# Side-chain substitutions in a nanobody against a YafQ family toxin

This site on a bacterial YafQ family toxin, from a type II toxin-antitoxin system, posed a mixed chemical problem. Its strands displayed tyrosines and aliphatic side chains, while neighbouring loops exposed carboxylates and backbone polar groups. A binder had to cover the greasy surface while compensating any polar group it pulled out of water.

Target sequence: MYELIYASKFKKDVKLCQKRNYDFSEFKKIISELESTGEASAKYRPHTLSGDYAGCWECHIKPDWLLIWYYVDGNTIYLARTGTHSDLFK

Starting nanobody: QVQLVESGGALVQPGGSLRLSCAASGFTSRRSYYRWYRQAPGKEREWVATIFNEDDSTAYEDSVKGRFTISRDDARNTVYLQMNSLKPEDTAVYYCAKGELGPGRGPSDLSWGQGTQVTVSS

Folding the sequences together gives this model.
């Protein structure tokens, strides 16, 4: 079991995704996987990033809907950002 | 190297308040985070609170929620723990720790202070 910490920016990102009427079914599954195992399933293509997000993980909720997280010491995950490539990298 | 120095520990009566400080020196970054831990005699060290430099997001252990507040002063490179409504169960040595957000799961290379004693007794 992992503890999840929701960043303030992540909470704002989720609100934007809700305003865009995104379907959160896969999002909820990934969150549940991270909480239970600390990993996202291979179907979401989790990988590490470089650049401004060096040291973090990314996966694909949808082709253009990303989830970004870091690991904290112990069994803890810091959920950093979510949204489109344009939202997160521009 | 990061050095952490805690201060503010004292003897207080139940229901009292106390503010602990953790002065940090050395490297810090946007990816840094700070934690408070505490260790009572004969018990294992337990997590109390965390703050992230990235956006000042915080998290608390359930037994201290609503009573303790972690904060930081970026200009002074100092982290605080405001403790209100103190109980005898809060008696412990309080430690400040610093870590970095990263890609790895497993043991973290936390930097630790030497601790400050808080005693709550009637």
């Amino acid at each position: 079991m992992y503890e999840l910490i929701y960043a303030s920016k992540f909470k704002k990102d989720v609100k934007l995704c809700q305003k865009r009427n995104y379907d959160f079914s896969e999002f909820k599954k990934i969150i549940s996987e991270l909480e239970s195992t600390g990993e996202a399933s291979a179907k979401y293509r989790p990988h590490t990033l470089s650049g401004d997000y060096a040291g973090c993980w990314e996966c694909h909720i949808k082709p253009d809907w990303l989830l970004i997280w870091y690991y904290v010491d112990g069994n803890t995950i810091y959920l950093a950002r979510t949204g489109t490539h344009s939202d997160l990298f521009k | 190297q990061v050095q952490l120095v805690e201060s503010g520990g004292a003897l207080v009566q139940p229901g009292g308040s106390l503010r602990l400080s953790c002065a940090a020196s050395g490297f810090t970054s946007r990816r840094s985070y700070y934690r408070w831990y505490r260790q009572a005699p004969g018990k294992e060290r337990e997590w109390v609170a965390t703050i992230f430099n990235e956006d000042d997001s915080t998290a608390y252990e359930d037994s201290v929620k609503g009573r303790f507040t972690i904060s930081r002063d970026d200009a002074r490179n100092t982290v605080y723990l405001q403790m209100n409504s103190l109980k005898p169960e809060d008696t412990a040595v309080y430690y400040c720790a610093k870590g970095e957000l990263g890609p790895g799961r497993g043991p973290s290379d936390l930097s630790w202070g030497q601790g400050t004693q808080v005693t709550v007794s009637s």

All structures and outcomes here were predicted by computation, not measured. Residues are numbered sequentially along each chain, without an antibody numbering scheme. Each candidate was built on the best design so far, and only improvements were carried forward.

## Tyr33→Phe

Tyr33→Phe in the binder's CDR1 produced looser predicted binding than the starting design. The tyrosine had rested against target Val72 and Asp73, hydrogen bonding to the aspartate's side chain and backbone. The candidate could not be placed reliably, but the missing hydroxyl was the likely cause.

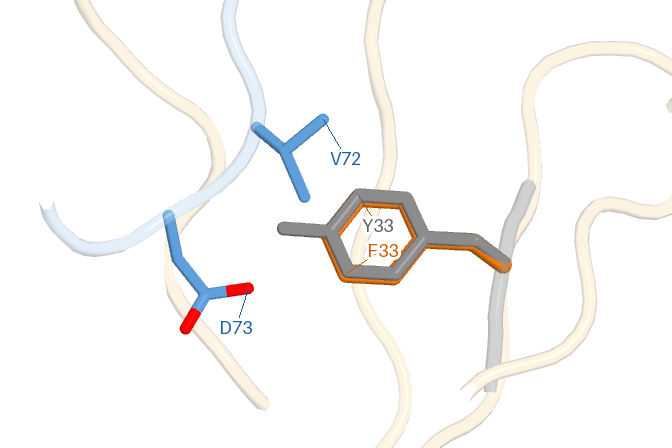
Tyr33→Phe overlaid on the earlier pose, with the old side chain gray, the new one orange, and target Val72 and Asp73 blue. Here and below, any dashes link polar atoms that lie close in one sampled model; the description keeps to bonds found in a majority of the models.

## Arg105→Ser

The Arg105→Ser mutant was expected to bind far less avidly than the best design so far. This CDR3 arginine had lain against target Tyr2, Glu39 and Tyr71, forming a salt bridge with Glu39 and a hydrogen bond to the Thr37 backbone. Serine gave no dependable pose, presumably lacking both reach and charge.

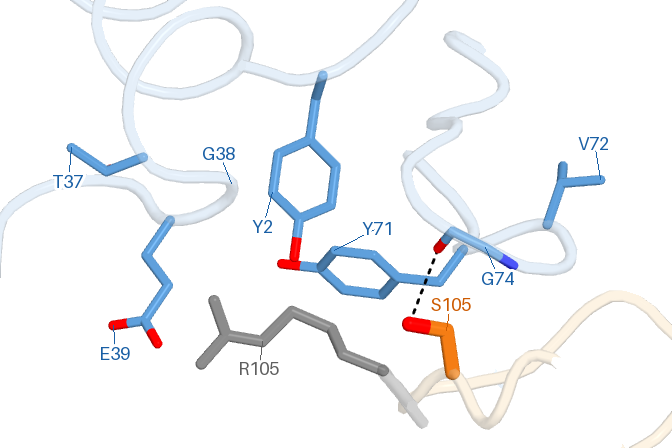
Arg105→Ser with target Tyr2, Thr37, Glu39 and Tyr71.

## Ser108→Asn

With Ser108→Asn in CDR3, modelled binding came out much weaker. Serine had sat against target Asp73, which binder Tyr33, Arg35, Tyr37 and Leu110 also contacted. The larger amide may have crowded this cluster, although the candidate's placement was too uncertain to tell.

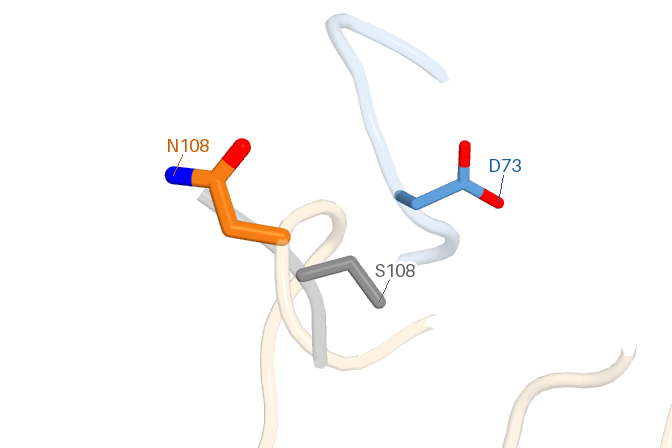
Ser108→Asn overlaid on the earlier pose, beside target Asp73.

## Pro103→Glu

For the Pro103→Glu variant, predicted affinity fell. This CDR3 proline had touched target Gly55 while its backbone hydrogen bonded to Trp57. No trustworthy pose emerged, but a long, charged side chain may have been awkward so near the target's backbone.

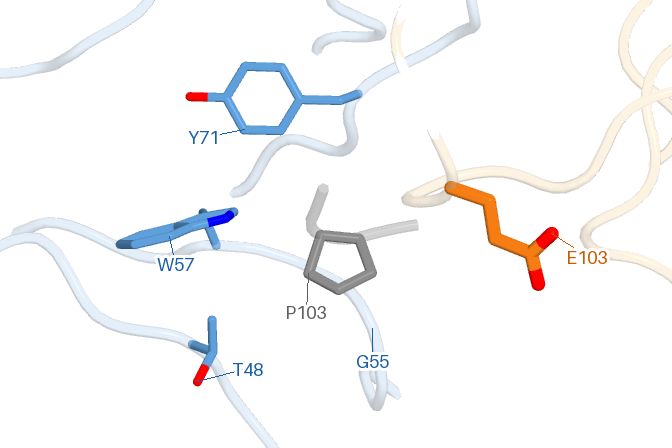
Pro103→Glu overlaid on the earlier pose, near target Gly55 and Trp57.

## Arg31→Ile

Arg31→Ile probably left the binder holding the target far less tightly, according to the prediction. The CDR1 arginine had leaned on target Tyr70 and hydrogen bonded to both that residue and the Asp52 backbone. An isoleucine side chain could supply neither bond, and the complex had no reliable arrangement.

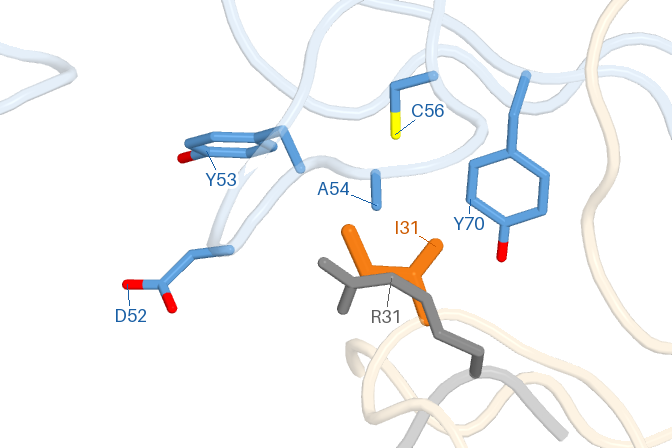
Arg31→Ile with target Asp52, Ala54 and Tyr70.

## Arg31→Leu

Versus the best design so far, the Arg31→Leu variant was predicted to be much the weaker binder. Leucine likewise lacked donors for target Asp52 and Tyr70, and its pose was uncertain. This suggested that isoleucine's branching near the backbone had not been the only problem.

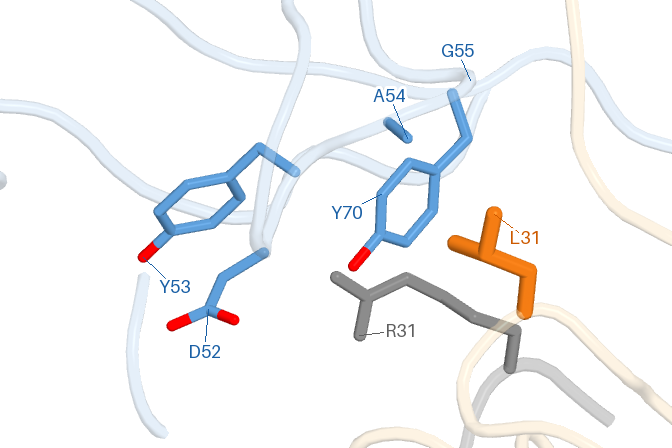
Arg31→Leu with target Asp52, Gly55 and Tyr70.

## Arg31→Phe

Arg31→Phe produced looser computed binding, though the drop was smaller than with the aliphatic residues. An aromatic ring might have partly replaced the flat guanidinium group against target Tyr70, but no dependable pose supported that idea.

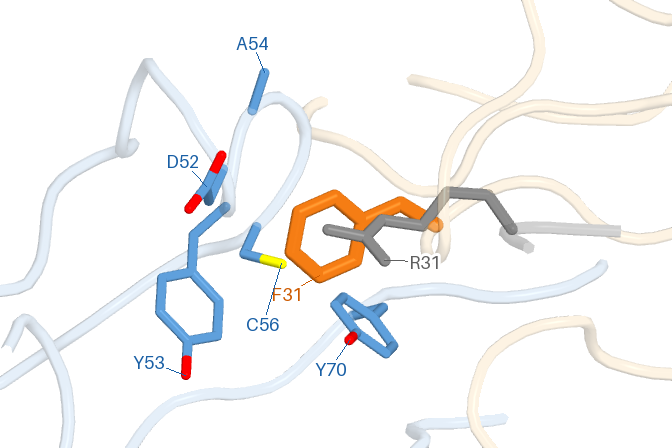
Arg31→Phe with target Asp52, Tyr53 and Tyr70.

## Gly104→Ser

The Gly104→Ser mutant was expected to bind more avidly, and it became the best design so far. Both residues at this CDR3 position only grazed target Tyr71, and binder framework Tyr37 lost its hydrogen bond to target Asp73. The contacts therefore did not explain the gain. Replacing glycine may have restrained the loop.

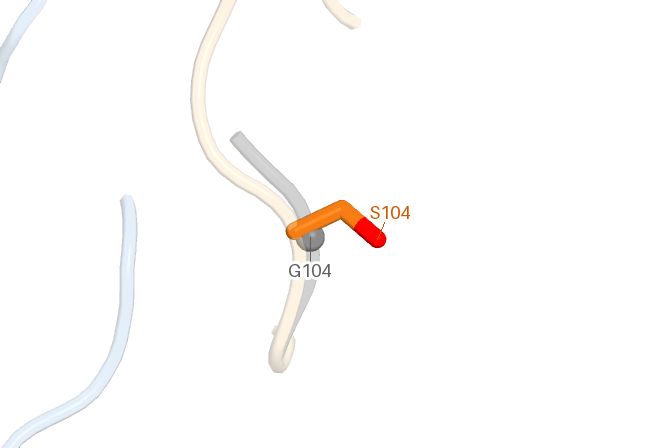
Gly104→Ser, with no target residue near enough to draw.

## Ser57→Thr

With Ser57→Thr in CDR2, predicted binding came out stronger, and the substitution was kept alongside Ser104. Threonine preserved serine's hydrogen bonds to the side chain and backbone of target Ser8 and added packing against Ala7 and Tyr78. Its extra methyl group apparently filled space without sacrificing the hydroxyl's bonds.

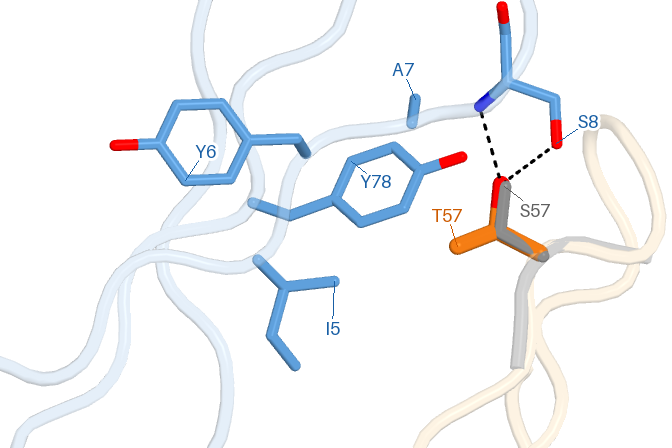
Ser57→Thr with target Ala7, Ser8 and Tyr78.

## Arg31→Pro

For the Arg31→Pro variant, computed affinity fell relative to the new best design. Proline still touched target Tyr70 but gave up hydrogen bonds to it and to the Asp52 and Ala54 backbones. Binder Arg105 also lost its bond to target Thr37. Proline's backbone constraint may have mattered beyond the missing side-chain bonds.

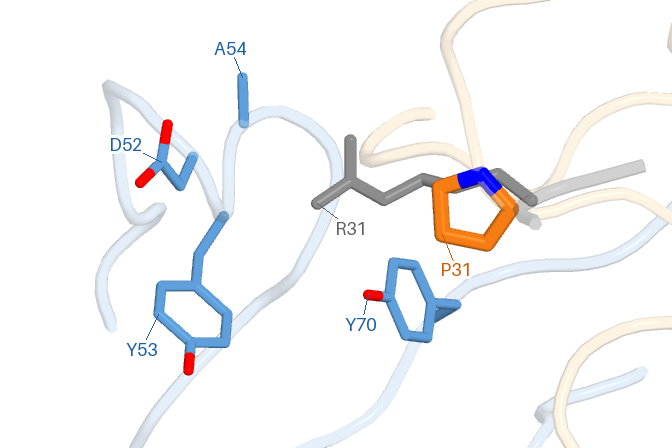
Arg31→Pro with target Asp52, Ala54 and Tyr70.

## Arg30→Leu

Arg30→Leu probably left the binder holding on about as tightly, as modelled, and was not kept. This CDR1 arginine had hydrogen bonded to the backbone of target Asp52, whereas leucine found no lasting contact. That bond seemed to contribute little overall.

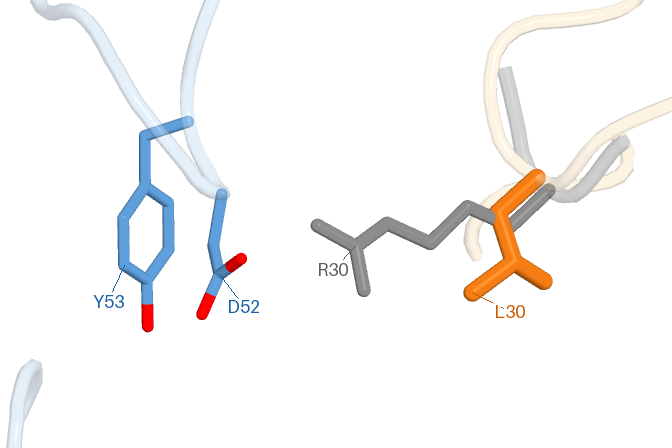
Arg30→Leu with target Asp52 and Tyr53.

## Arg31→Phe alongside Thr57 and Ser104

Versus the best design so far, Arg31→Phe was now predicted to give an equally good binder, so arginine stayed. The ring packed against target Tyr70 without arginine's hydrogen bonds, suggesting that a broad, flat contact could suffice. The same substitution had hurt the starting design, so its effect depended on the surrounding sequence.

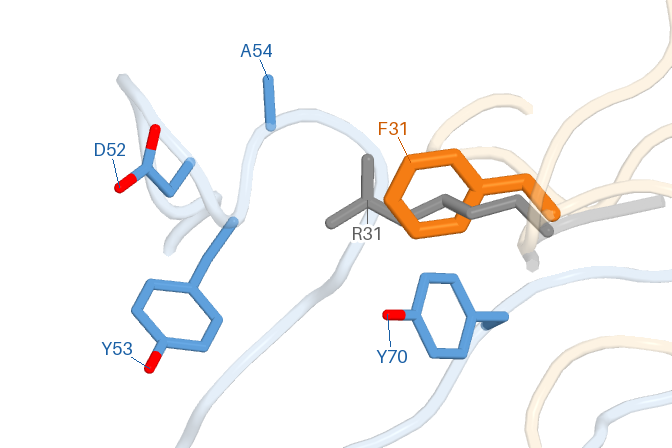
Arg31→Phe with target Asp52, Ala54 and Tyr70.

## Arg105→Trp

Arg105→Trp produced looser predicted binding. Tryptophan retained contact with target Tyr2 and Tyr71 and reached Asn75, but lost the packing on Gly38 and Glu39, the Glu39 salt bridge and the Thr37 hydrogen bond. Bulk apparently could not replace a well-placed positive charge.

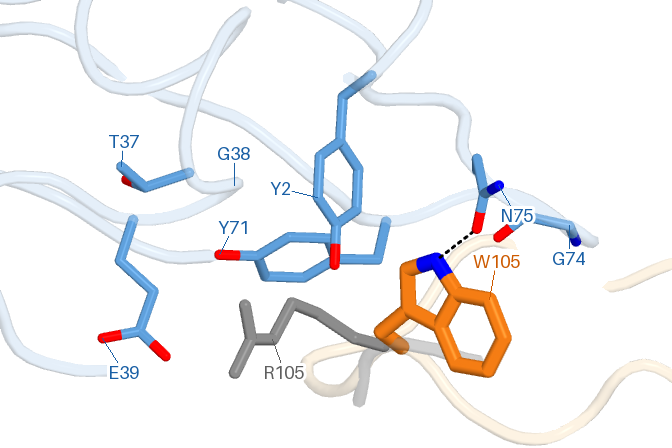
Arg105→Trp with target Tyr2, Glu39, Tyr71 and Asn75.

## Asp55→Trp

The Asp55→Trp mutant was expected to bind less avidly. The CDR2 aspartate had hydrogen bonded to target Tyr78 and the backbones of Ser8 and Lys9. Tryptophan instead spread over Ala7, Lys9, Tyr78, Ala80 and Arg81, while binder Glu54 and Thr57 gained bonds to Tyr78. These additions seemed worth less than a carboxylate satisfying backbone amides at the start of a helix.

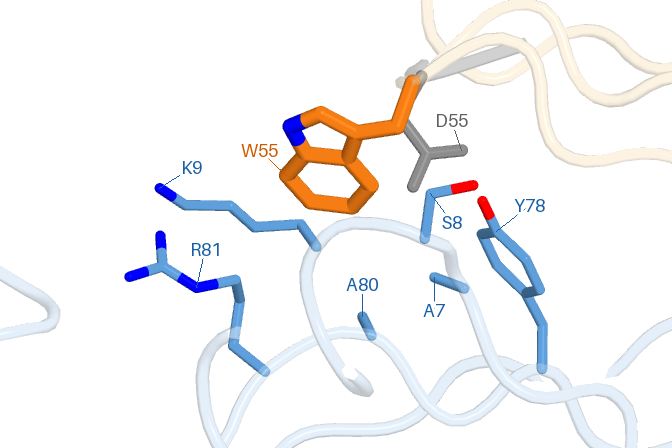
Asp55→Trp with target Ser8, Lys9, Tyr78 and Arg81.

## Pro103→Ala

With Pro103→Ala, modelled binding came out about equal, and proline remained. Alanine kept the contact with target Gly55 and the backbone bond to Trp57, adding a bond between its own backbone and that of Gly55. The ring thus seemed dispensable, hinting that glutamate had suffered from its size or charge.

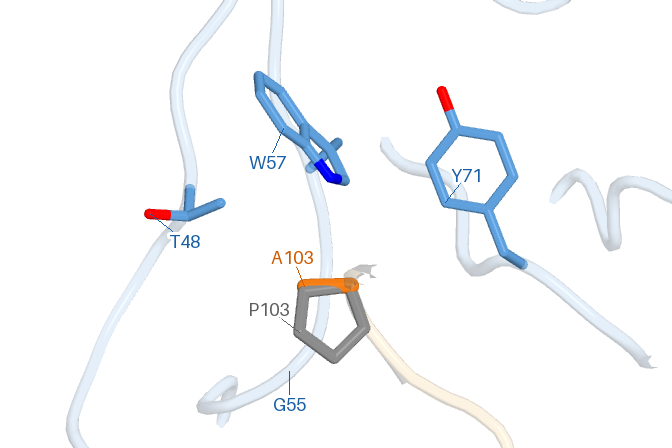
Pro103→Ala with target Gly55 and Trp57.

## Glu54→Asp

For the Glu54→Asp variant, predicted affinity rose, and this CDR2 substitution joined Thr57 and Ser104. Glutamate had formed a salt bridge with target Lys9 in the starting design but by now only brushed Lys9, Tyr70 and Tyr78. Aspartate packed against Tyr78 and hydrogen bonded to it. The shorter chain probably positioned the same charge better.

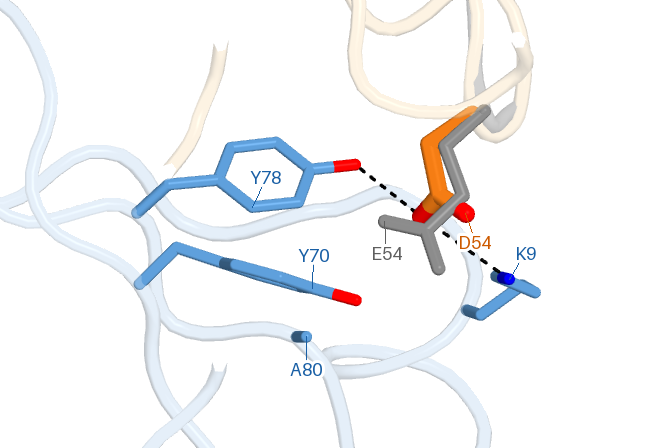
Glu54→Asp with target Lys9, Tyr70 and Tyr78.

## Arg105→Leu

Arg105→Leu probably left the binder attached less tightly, by the computed comparison. Leucine touched target Tyr2, Gly38 and Tyr71 but made no polar link to Glu39 or Thr37, and binder Thr57 lost its packing against target Tyr78. Like serine and tryptophan, it pointed to a need for arginine's charged tip.

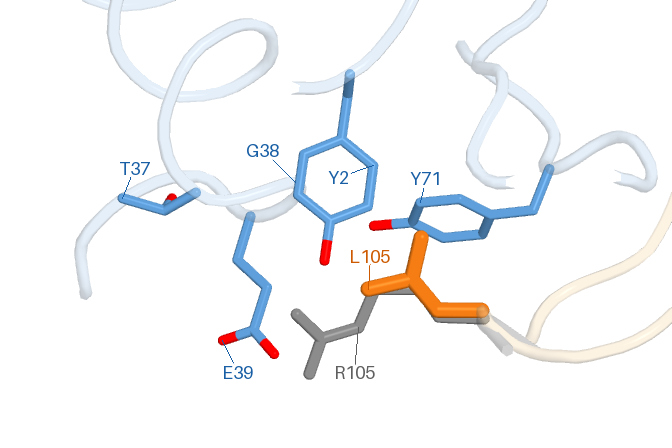
Arg105→Leu with target Tyr2, Thr37, Glu39 and Tyr71.

## Gly106→Asp

Versus the best design so far, the Gly106→Asp variant was predicted to be about as good, and it was set aside. The CDR3 glycine had skimmed target Gly74, and aspartate made no persistent contact. Binder Arg105 exchanged packing on target Tyr2 for a hydrogen bond, and binder Pro107 met target Asp73, with no apparent net benefit.

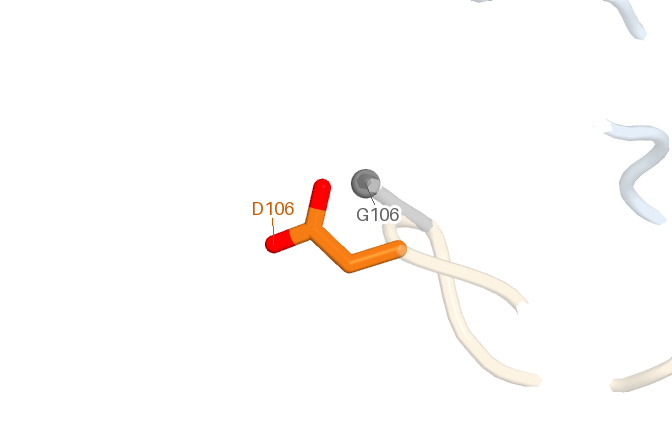
Gly106→Asp, with no target residue near enough to draw.

## Gly102→Val

Gly102→Val in CDR3 produced looser modelled binding. Valine kept the main-chain hydrogen bond with target Tyr71 and added packing against it, so the contacts did not account for the loss. A branched residue may have strained a conformation that glycine adopted easily.

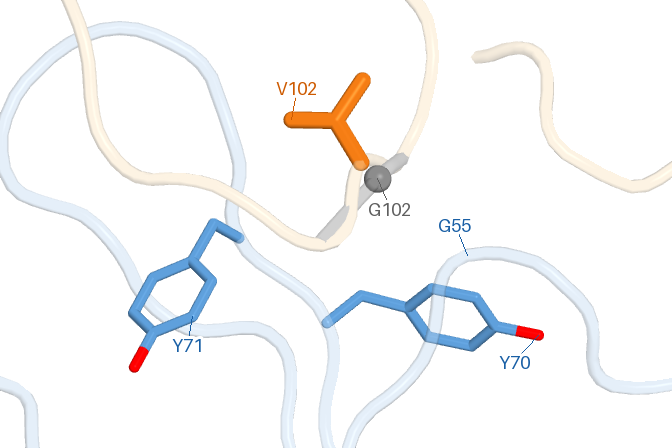
Gly102→Val with target Gly55, Tyr70 and Tyr71.

## Glu54→Asp/Ser57→Thr/Gly104→Ser

The best design overall carried Glu54→Asp/Ser57→Thr/Gly104→Ser. It was predicted to bind far better than the starting nanobody, with a confidently modelled interface.

Final sequence: QVQLVESGGALVQPGGSLRLSCAASGFTSRRSYYRWYRQAPGKEREWVATIFNDDDTTAYEDSVKGRFTISRDDARNTVYLQMNSLKPEDTAVYYCAKGELGPSRGPSDLSWGQGTQVTVSS

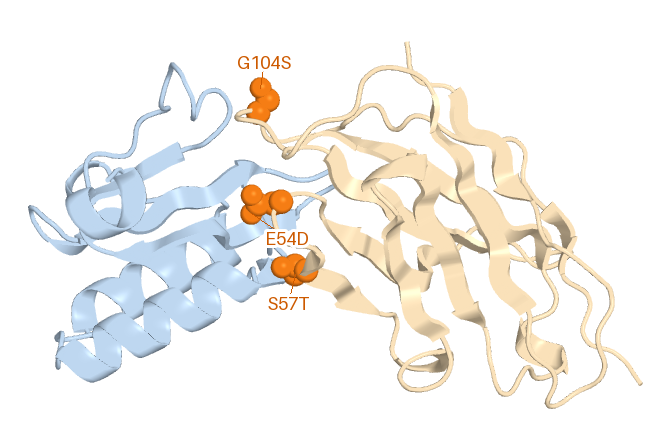
The final complex, with the target pale blue, the binder pale orange and the substituted side chains as orange spheres.

## What the predictions favored

The predictions favored polar groups matched to specific partners around a hydrophobic centre, where binder Phe52 and Leu101, neither of them varied, covered target Val72 and Tyr78. Binder Arg105 suited target Glu39 and Thr37. Around target Asp73, which paired with binder Arg35, the preference was for Tyr33 with its hydroxyl and a small Ser108. In CDR2, the short carboxylates of Asp54 and Asp55, together with Thr57, complemented target Tyr78 and the stretch from Ala7 to Lys9.

In CDR3, the models preferred glycine at 102, proline or alanine at 103 and serine at 104. Binder position 31 did best with a flat group against target Tyr70, either arginine or, in the improved background, phenylalanine. Positions 30 and 106 tolerated the substitutions tried.

The changes to avoid were aliphatic residues or proline at 31, glutamate at 103, added bulk at 102 or 108, and trading the charged groups at 55 or 105 for hydrophobic surface, even when that surface reached new parts of the target.